Side-chain changes in an antibody Fv modelled against a HEAT repeat domain-containing protein

The surface covered by the starting antibody fragment consisted of helices and adjoining loops, rich in lysine and arginine, on a HEAT repeat domain-containing protein from the Patescibacteria group. All structures were models, and every effect on binding described here came from a computed assessment of the interface, with no experiment behind it.

Target sequence: MQNSLDFLYSRLERYLKQVGMVYKKGEFEKITFSKGYYWSAVKELQDSEKLFLKNIPGIKKSLLISLGEEKSAKRKSFTLHLLGWSRDYIVIPKVLTSYFKDRNISVANAAARAFFPMFASGKTNLPLEKVLKLLGRRNKYLKNKALGILAFSNRNDLLRIKKTVRLSYLKHLLDSGEPMISEPAKLLFQKISRIRS

Starting Fv, heavy and light variable domains: VH: EVQLVESGAEVVKPGASVKMSCKASGYTFTFFDIHWIKQTPGQGLEWIGAIDTDDGDTSYTQKFKVKATLTSDKSSSTAYMQLSSLTSEDSAVYFCARWGRYYDTLEDYWGQGTSVTVSS VL: DIVMTQSPASLTVSLGQRATISCRASKSVDDDDDSGMHWYQQRPGQPPKLLIYLVSNLNSGVPARFNGSGSGTDFTLNIHPVEEEDAATYYCQHSTNFLSTFGSGTKLEIK

Here is the predicted structure of the unmutated complex.
Amino acid sequence: MQNSLDFLYSRLERYLKQVGMVYKKGEFEKITFSKGYYWSAVKELQDSEKLFLKNIPGIKKSLLISLGEEKSAKRKSFTLHLLGWSRDYIVIPKVLTSYFKDRNISVANAAARAFFPMFASGKTNLPLEKVLKLLGRRNKYLKNKALGILAFSNRNDLLRIKKTVRLSYLKHLLDSGEPMISEPAKLLFQKISRIRS
Amino acid sequence: EVQLVESGAEVVKPGASVKMSCKASGYTFTFFDIHWIKQTPGQGLEWIGAIDTDDGDTSYTQKFKVKATLTSDKSSSTAYMQLSSLTSEDSAVYFCARWGRYYDTLEDYWGQGTSVTVSS
Amino acid sequence: DIVMTQSPASLTVSLGQRATISCRASKSVDDDDDSGMHWYQQRPGQPPKLLIYLVSNLNSGVPARFNGSGSGTDFTLNIHPVEEEDAATYYCQHSTNFLSTFGSGTKLEIK
Repeated sequence: MQNSLDFLYSRLERYLKQVGMVYKKGEFEKITFSKGYYWSAVKELQDSEKLFLKNIPGIKKSLLISLGEEKSAKRKSFTLHLLGWSRDYIVIPKVLTSYFKDRNISVANAAARAFFPMFASGKTNLPLEKVLKLLGRRNKYLKNKALGILAFSNRNDLLRIKKTVRLSYLKHLLDSGEPMISEPAKLLFQKISRIRS
Repeated sequence: EVQLVESGAEVVKPGASVKMSCKASGYTFTFFDIHWIKQTPGQGLEWIGAIDTDDGDTSYTQKFKVKATLTSDKSSSTAYMQLSSLTSEDSAVYFCARWGRYYDTLEDYWGQGTSVTVSS
Repeated sequence: DIVMTQSPASLTVSLGQRATISCRASKSVDDDDDSGMHWYQQRPGQPPKLLIYLVSNLNSGVPARFNGSGSGTDFTLNIHPVEEEDAATYYCQHSTNFLSTFGSGTKLEIK
């Protein structure tokens, strides 16, 4: 029997709706970004994450073919989200970062959201140029993902970030009035302030 | 001290092509897009397009999709614009710019402009 | 592509008075944080200089006599009090990360 992508897309849509509700309540600390999201503090999210971790690695090639042929932004976004559970820490991160600048915000957000758990696992190198360009986008969800990626960087990369990101810009982000921006910016600021060059 | 230094003035014949340069310094070239803007004397500013200096991806206003070709060279921190099939309507000053709203502040930096004169 | 229409094309204002410049977009520029409206000043022989970003935020070093406002399709730049150094051409700009469009420009003269 052929696995149905429509089943996985339906389950993913439910999952993303629940993630959105957590963000809407300002409770984003309950969503962990490690090992493809299966470390979420929210039980309903964990059940979906386990399902994806079980099923996605076996269909990685089919998802990549579908991504290359897909014209719908919604279905592209779903495919990119699912690839975050591929357990491929070499090819898939490069695919995801190529979508960070996609003109469709949902597509770019899906790529960034899927990339972050892979990077946070420590198995993927920091693509600093692409992440800083992602941070430069004005959408709050894209900025949130970019700041999270930067904040989870290792010491050497945090030192590079400290030397690259101007303090005045970081303070601008801290003062944004948007918790999705200011909270990860605060985490990044705290981390770069503690490292000694 | 971010600087964008453009190549010198060009006088060219109708139907020819011209390629101008924009050399960046004072920042990491691959972290910012380079934008190109046309200004005709007595006219306004027209955005031509931009290039992602890290991967070479480009965006153009519809009017300029055929007229302009944007490239860049990471190793020399230089962006280029080529204009093809020149007519008198292409006589203008062409600016390159790095626009802020990224990690580096909200500052914009502009080159000094390259004057192109198309004369028969 | 979005069209930006500025008015007036030319404006003469007495020193110390108020200059008001309007900009209208061909469709709403209120977007999910991805688009913005900006204002530029250009003096003769110089490149444009960013004055105001995201409708109403003064860029660093810009005097408080500059003020931006508006939403949707209609945007305004006010200069009060006008000083001699404000004689320049002013442009509105709509931008996203991928596309940008300038207004037609407004030449401000001081009498």

The prefixes H: and L: mark the binder's heavy and light chains, and unprefixed residues belong to the target. Numbering is sequential along each chain and follows no antibody scheme. At the outset, heavy-chain aspartates paired with Lys101, Lys130, Lys133 and Arg166, H:Phe31 lay against a helix around Leu132, and the light chain met the loops bearing Arg103 and Arg137 to Asn139. Each round altered the incumbent, the best design so far, and was compared with it.

1. The combination of H:p.Asp55Ile, H:p.Ser59Lys, H:p.Asp104Gly and L:p.Asp34Gln ranked worse than the starting design, which was kept. H:Asp55 had formed salt bridges with Lys101 and Lys130, H:Asp104 with Arg166, and L:Asp34 with Arg137, whereas H:Ser59 had no stable partner. The variant could not be placed reliably. Removing three acids and adding a lysine probably suited this basic surface poorly.

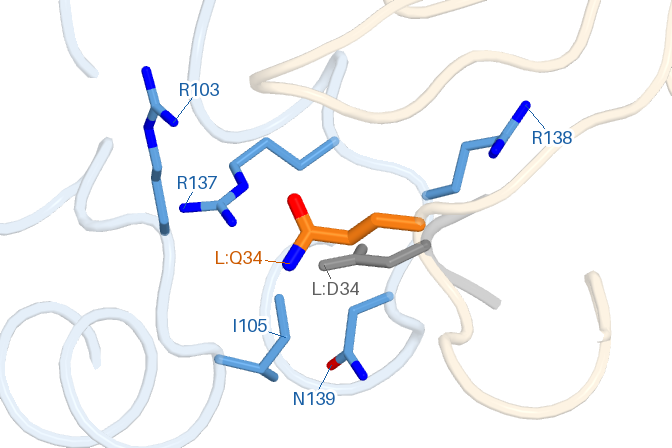
L:p.Asp34Gln laid onto the earlier pose near Arg137, Arg138 and Asn139, with the old side chain gray, the new one orange and target residues blue. Each close-up shows one of several predicted models, with close polar atoms joined by dashes; the discussion ignores those that don't recur across predictions.

2. With H:p.Tyr102Leu, H:p.Asp104Glu, H:p.Leu106Asp and L:p.Thr96Asp, the design scored above the incumbent and replaced it. In CDR-H3, H:Tyr102 had rested on Gly136, while the leucine reached Leu135 and Tyr169. H:Glu104 lay against Tyr169 and His172 in place of the former Arg166 salt bridge, and H:Asp106 had no consistent contact. In CDR-L3, a threonine that grazed Arg138 became an aspartate paired with Arg103. Nonpolar packing and charge pairing may both have helped, but their contributions were not separated.

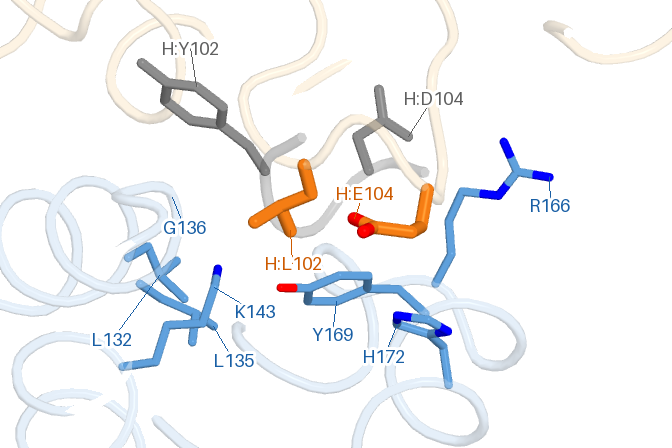
H:p.Tyr102Leu and H:p.Asp104Glu with Leu135, Gly136, Arg166, Tyr169 and His172.

3. Together, H:p.Gly100Ile, L:p.Gly36Asn and L:p.Asn97Asp gave a better predicted binder, and all three were carried forward. L:Asp97 kept the asparagine's packing on Arg137, adding a salt bridge to it and a hydrogen bond to the Arg138 backbone. H:Ile100 had no stable contact at this stage, and L:Asn36, like the glycine, only brushed Arg138. The pose shifted, L:Asp34 lost its bridge to Arg137, and H:Arg101 came close to Arg138. The new carboxylate offered the most direct explanation, though it did not arrive alone.

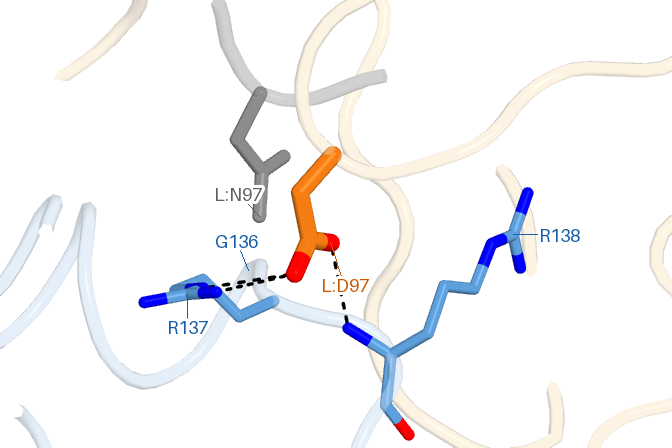
L:p.Asn97Asp beside Gly136, Arg137 and Arg138.

4. The single change H:p.Arg101Gln ranked far worse and was discarded. This CDR-H3 arginine had packed against Arg138 despite their like charges, and its backbone had hydrogen-bonded to Lys143. With glutamine, no dependable pose emerged. Arginine side chains can stack on one another, so that packing, or support for the loop's shape, may have outweighed the repulsion.

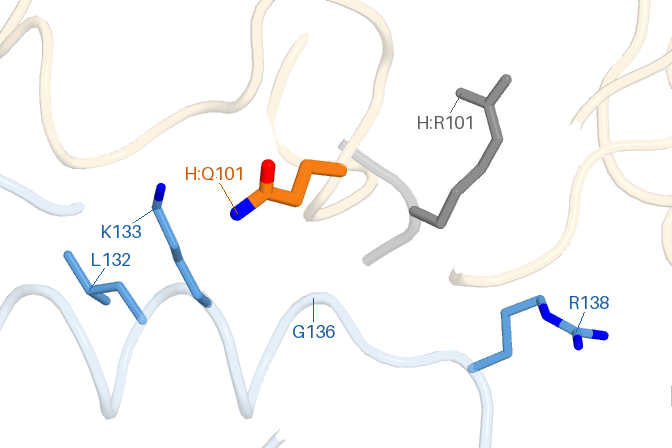
H:p.Arg101Gln with Leu132, Lys133, Gly136 and Arg138.

5. H:p.Tyr109Pro was expected to reduce affinity sharply and was not retained. The tyrosine, at the end of CDR-H3, had no steady partner on the target, yet the proline variant could not be docked with confidence. Contacts did not explain this. Proline restricts the backbone and lacks an amide hydrogen, so it may have distorted the base of the loop.

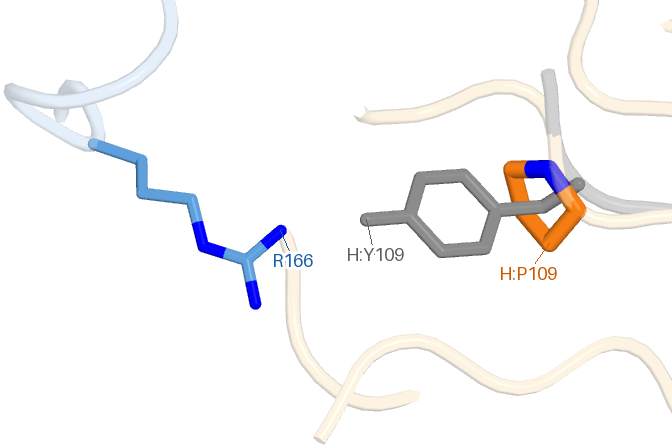
H:p.Tyr109Pro laid onto the earlier pose, with Arg166.

6. H:p.Thr105Ser ranked better and became part of the incumbent. Both residues packed on His172, so the differences lay elsewhere. H:Leu102 gained contact with His172, H:Phe31 with Val165, and H:Thr28 hydrogen-bonded to the Thr164 backbone, while a bond from H:Arg98 to Tyr169 disappeared. Losing a methyl group perhaps let the heavy-chain loops settle more closely.

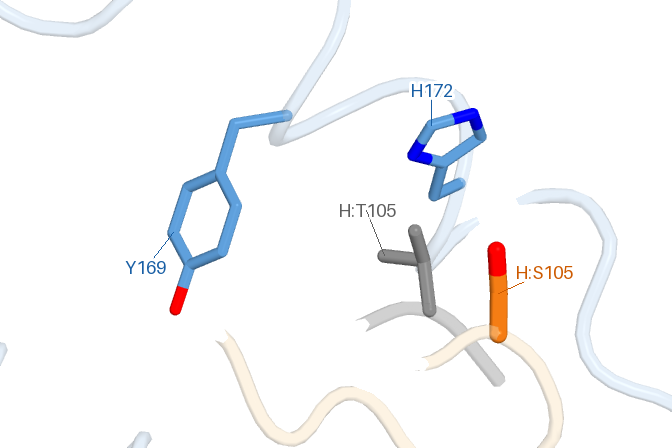
H:p.Thr105Ser beside Tyr169 and His172.

7. A variant carrying H:p.Thr30Ala, H:p.Arg101Gln, H:p.Ser105Leu and L:p.Asp97Phe scored far below the incumbent and was dropped. H:Thr30 had only skimmed Glu129 and Lys133, but the other changes replaced the residues lying on Arg138, His172 and Arg137, respectively. No reliable pose remained. Since H:p.Arg101Gln had been very damaging alone, little could be inferred about its companions.

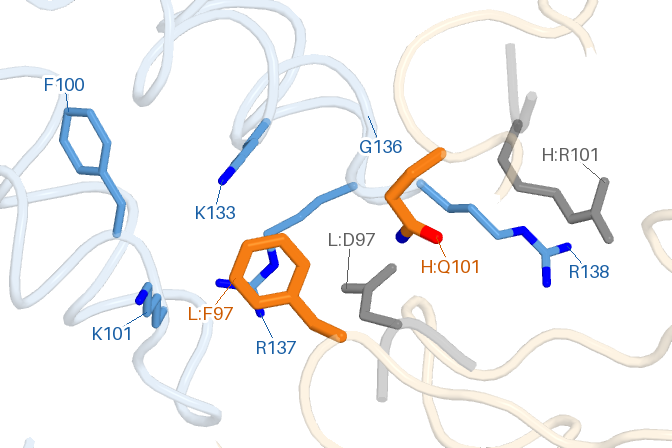
L:p.Asp97Phe and H:p.Arg101Gln with Lys133, Gly136, Arg137 and Arg138.

8. H:p.Asp52Trp, H:p.Asp57Arg and H:p.Asp106Tyr jointly produced a much poorer predicted binder, leaving the incumbent in place. In CDR-H2, H:Asp52 had bridged Lys101 and Lys133, and H:Asp57 had paired with Lys101. H:Asp106 had by then formed a salt bridge with Arg138. The model found no convincing placement, plausibly because two bulky rings and a positive charge had replaced three complementary acids.

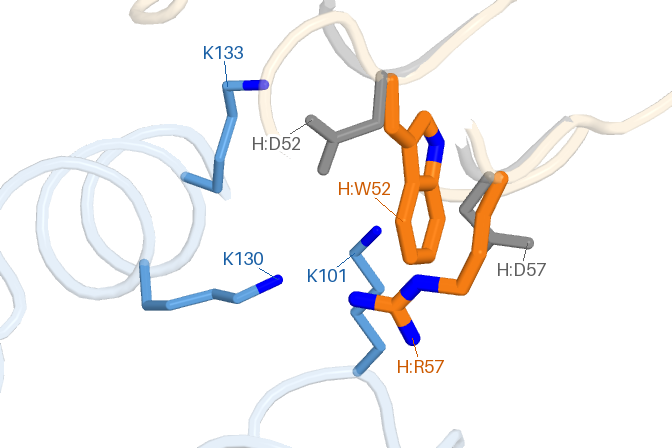
H:p.Asp52Trp and H:p.Asp57Arg laid onto the earlier pose, facing Lys101, Lys130 and Lys133.

9. On its own, H:p.Phe31Val ranked far worse and was rejected. The CDR-H1 ring had covered Leu128, Glu129, Leu132, Thr164 and Val165, whereas valine made only glancing contact with Lys133. The pose shifted, separating H:Ile100 from Tyr169, on which it had come to pack, and H:Arg101 from Arg138 and Lys143. Valine was also hydrophobic, but apparently too small to span this patch.

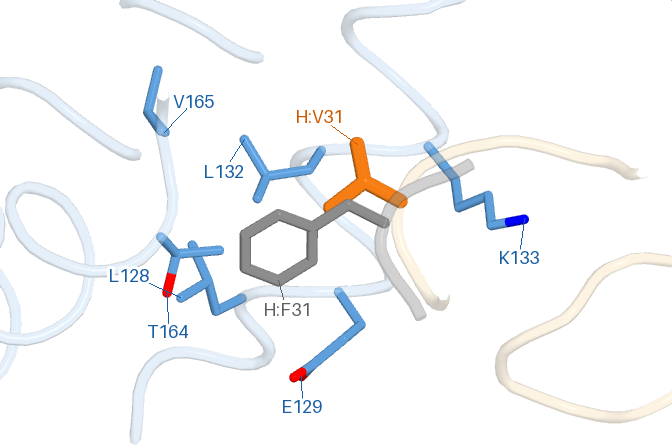
H:p.Phe31Val with Leu128, Glu129, Leu132, Lys133, Thr164 and Val165.

10. For L:p.Phe98Tyr, the prediction was a large reduction in affinity, so phenylalanine stayed. It had packed against Lys101, Arg103 and Arg137 from CDR-L3. Tyrosine still packed on Arg103 and hydrogen-bonded to Arg137 and the backbone of Lys101, Asp102 and Arg103, while H:Ser105 lost contact with His172. The contacts did not readily account for so large a loss, although the new bonds may not have repaid the lost packing and the cost of burying a hydroxyl.

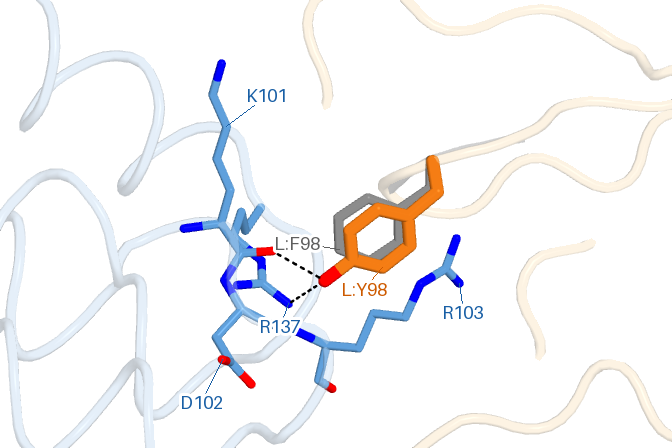
L:p.Phe98Tyr among Lys101, Asp102, Arg103 and Arg137.

11. L:p.Asp97Asn scored far below the incumbent and was set aside. The aspartate had engaged both the Arg137 side chain and the Arg138 backbone, and its neutral counterpart yielded no trustworthy pose. Because the two residues are nearly the same size, this reversal isolated one change from round 3 and pointed to its charge. Asparagine had been accommodated earlier, so the dependence probably arose with the shifted pose.

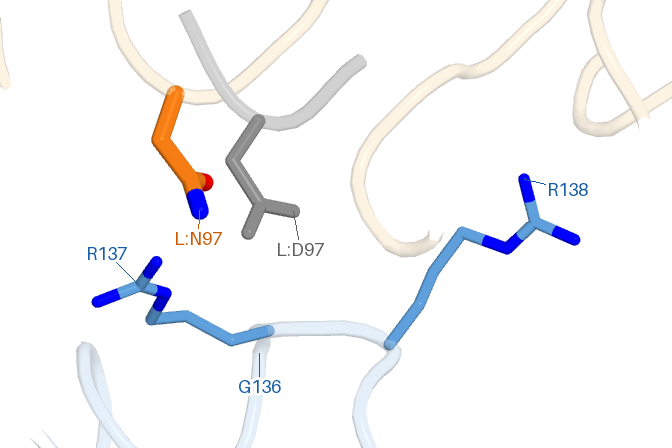
L:p.Asp97Asn beside Gly136, Arg137 and Arg138.

12. The changes H:p.Gly26Gln, H:p.Phe31His and H:p.Tyr103Glu ranked far worse as a set, and none was kept. The H:Gly26 backbone had hydrogen-bonded to Arg166, H:Phe31 had covered the Leu132 patch, and H:Tyr103 had packed against Lys140, Lys143, Glu178 and Ile181. The variant's placement was unresolved. Exchanging two large rings for more polar residues probably weakened packing, although individual effects could not be assigned.

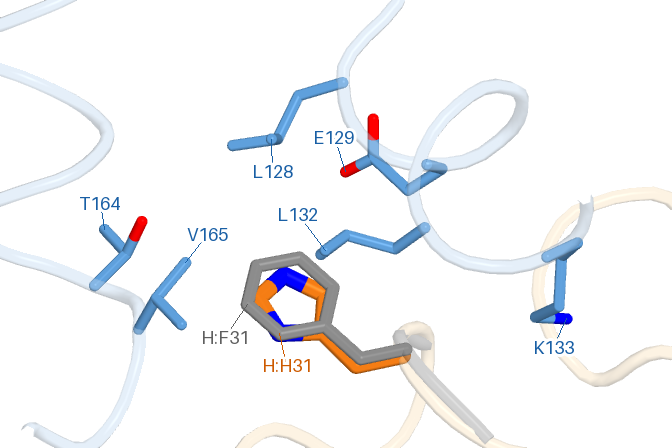
H:p.Phe31His laid onto the earlier pose, by Leu128, Leu132, Thr164 and Val165.

13. Combining H:p.Phe32His, H:p.Asp57Tyr and H:p.Glu104Gln made a far poorer predicted binder, and the incumbent stood. The Fv took a different pose, in which H:His32 lacked the phenylalanine's packing on Tyr169, and H:Tyr57 hydrogen-bonded to Arg103 in place of the Lys101 salt bridge. H:Glu104 had bonded to the Gly177 backbone, whereas the glutamine met Thr164 and Arg166. These new contacts seemed a poor substitute for the previous arrangement.

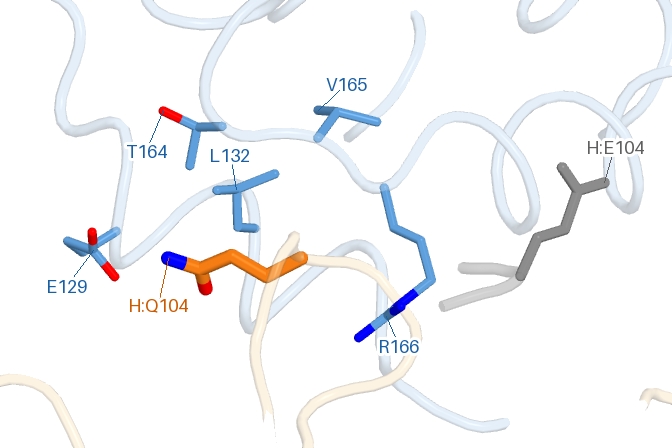
H:p.Glu104Gln with the old binder laid onto the new pose, near Thr164, Val165 and Arg166.

14. H:p.Leu102Trp ranked far worse, so leucine was retained. It had fitted against Tyr169, His172 and Leu173. Tryptophan kept only Tyr169 of these and made a backbone hydrogen bond to Arg166 in a different pose. The indole was probably too bulky for the site, consistent with the earlier gain in a round that replaced tyrosine here.

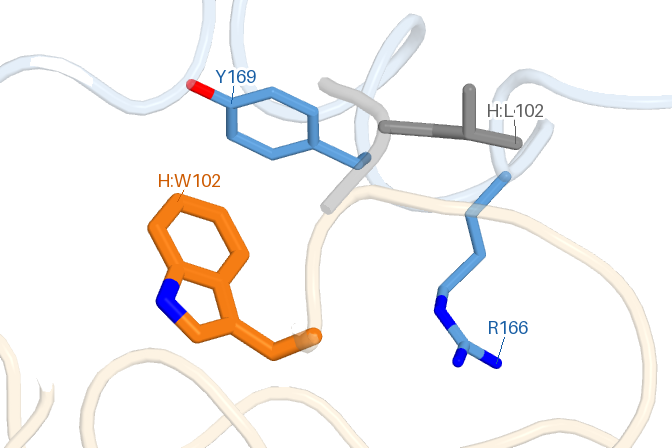
H:p.Leu102Trp with the old binder laid onto the new pose, beside Arg166 and Tyr169.

15. H:p.Glu104Asp was expected to enhance affinity and was adopted. The aspartate preserved the hydrogen bond to the Gly177 backbone and added both packing and a hydrogen bond with Ser176. Contacts of H:Ser105 with His172 and L:His38 with Arg138 were lost. This restored the starting residue, now facing a different part of the target, where the shorter side chain apparently positioned the same charge better.

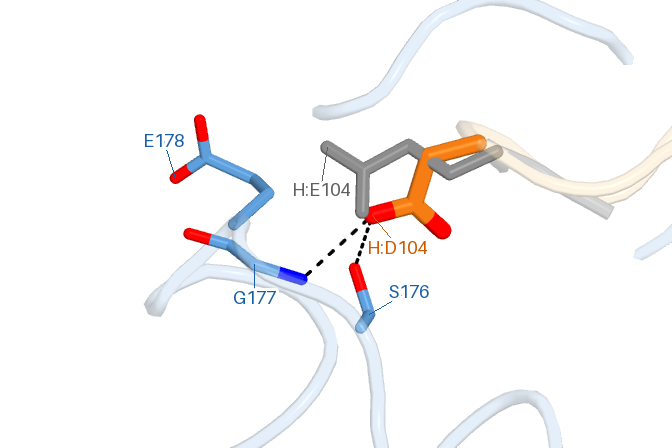
H:p.Glu104Asp beside Ser176, Gly177 and Glu178.

16. With H:p.Asp55Leu, H:p.Asp104Trp and H:p.Asp106Ala, the design scored far below the incumbent and was not taken forward. The aspartates had engaged, respectively, Lys101 and Lys130, Ser176 and Gly177, and Arg138. Their nonpolar replacements could supply no equivalent salt bridges or hydrogen-bond acceptors, which may explain why no credible pose was obtained.

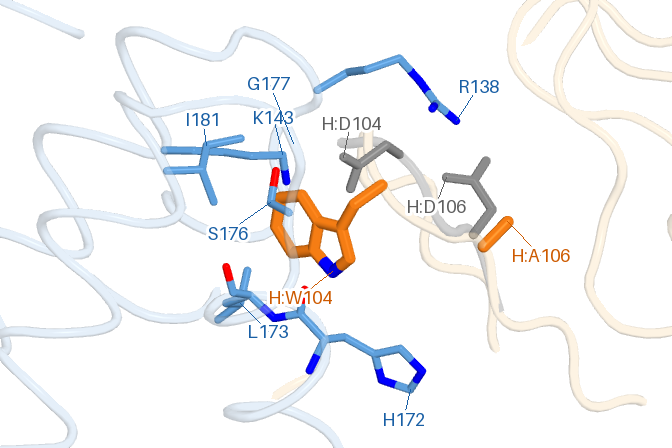
H:p.Asp104Trp and H:p.Asp106Ala laid onto the earlier pose, with Arg138, His172, Ser176 and Gly177.

The best design overall was that of round 15, which ranked far better than the start and had a confidently predicted interface. It carried H:p.Gly100Ile, H:p.Tyr102Leu, H:p.Thr105Ser, H:p.Leu106Asp, L:p.Gly36Asn, L:p.Thr96Asp and L:p.Asn97Asp.

Final Fv: VH: EVQLVESGAEVVKPGASVKMSCKASGYTFTFFDIHWIKQTPGQGLEWIGAIDTDDGDTSYTQKFKVKATLTSDKSSSTAYMQLSSLTSEDSAVYFCARWIRLYDSDEDYWGQGTSVTVSS VL: DIVMTQSPASLTVSLGQRATISCRASKSVDDDDDSNMHWYQQRPGQPPKLLIYLVSNLNSGVPARFNGSGSGTDFTLNIHPVEEEDAATYYCQHSDDFLSTFGSGTKLEIK

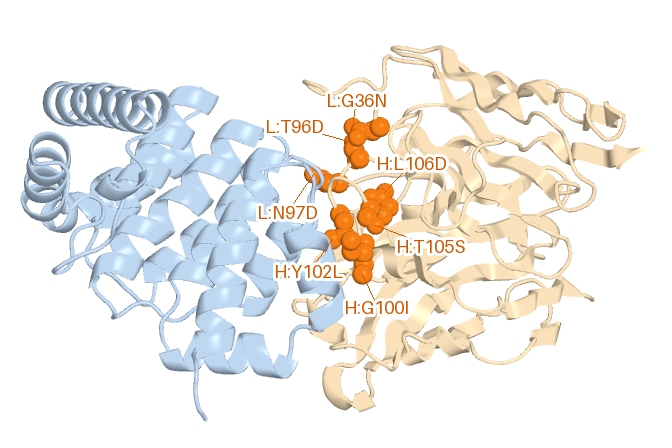
The whole final complex, with the target pale blue, the binder pale orange and side chains that differ from the start as orange spheres.

The predictions favored carboxylates facing the target's basic residues, most clearly L:Asp97 at Arg137. H:Asp33, H:Asp52, H:Asp55 and H:Asp57 at the lysine cluster, L:Asp96 at Arg103 and H:Asp106 at Arg138 fitted the same pattern, though none was tested alone. They also favored hydrophobic side chains of the appropriate size: H:Phe31 over Leu128, Leu132 and Val165, H:Leu102 against Tyr169, His172 and Leu173, and L:Phe98 between Lys101, Arg103 and Arg137. Within CDR-H3, the preferred residues were the short H:Asp104 at Ser176 and Gly177, the small H:Ser105, and H:Arg101 despite its positive neighbor. The changes to avoid, on these predictions, were stripping the paired acids, shrinking H:Phe31, enlarging H:Leu102 to tryptophan, adding a hydroxyl to L:Phe98, replacing H:Arg101 with glutamine and putting proline at the base of CDR-H3.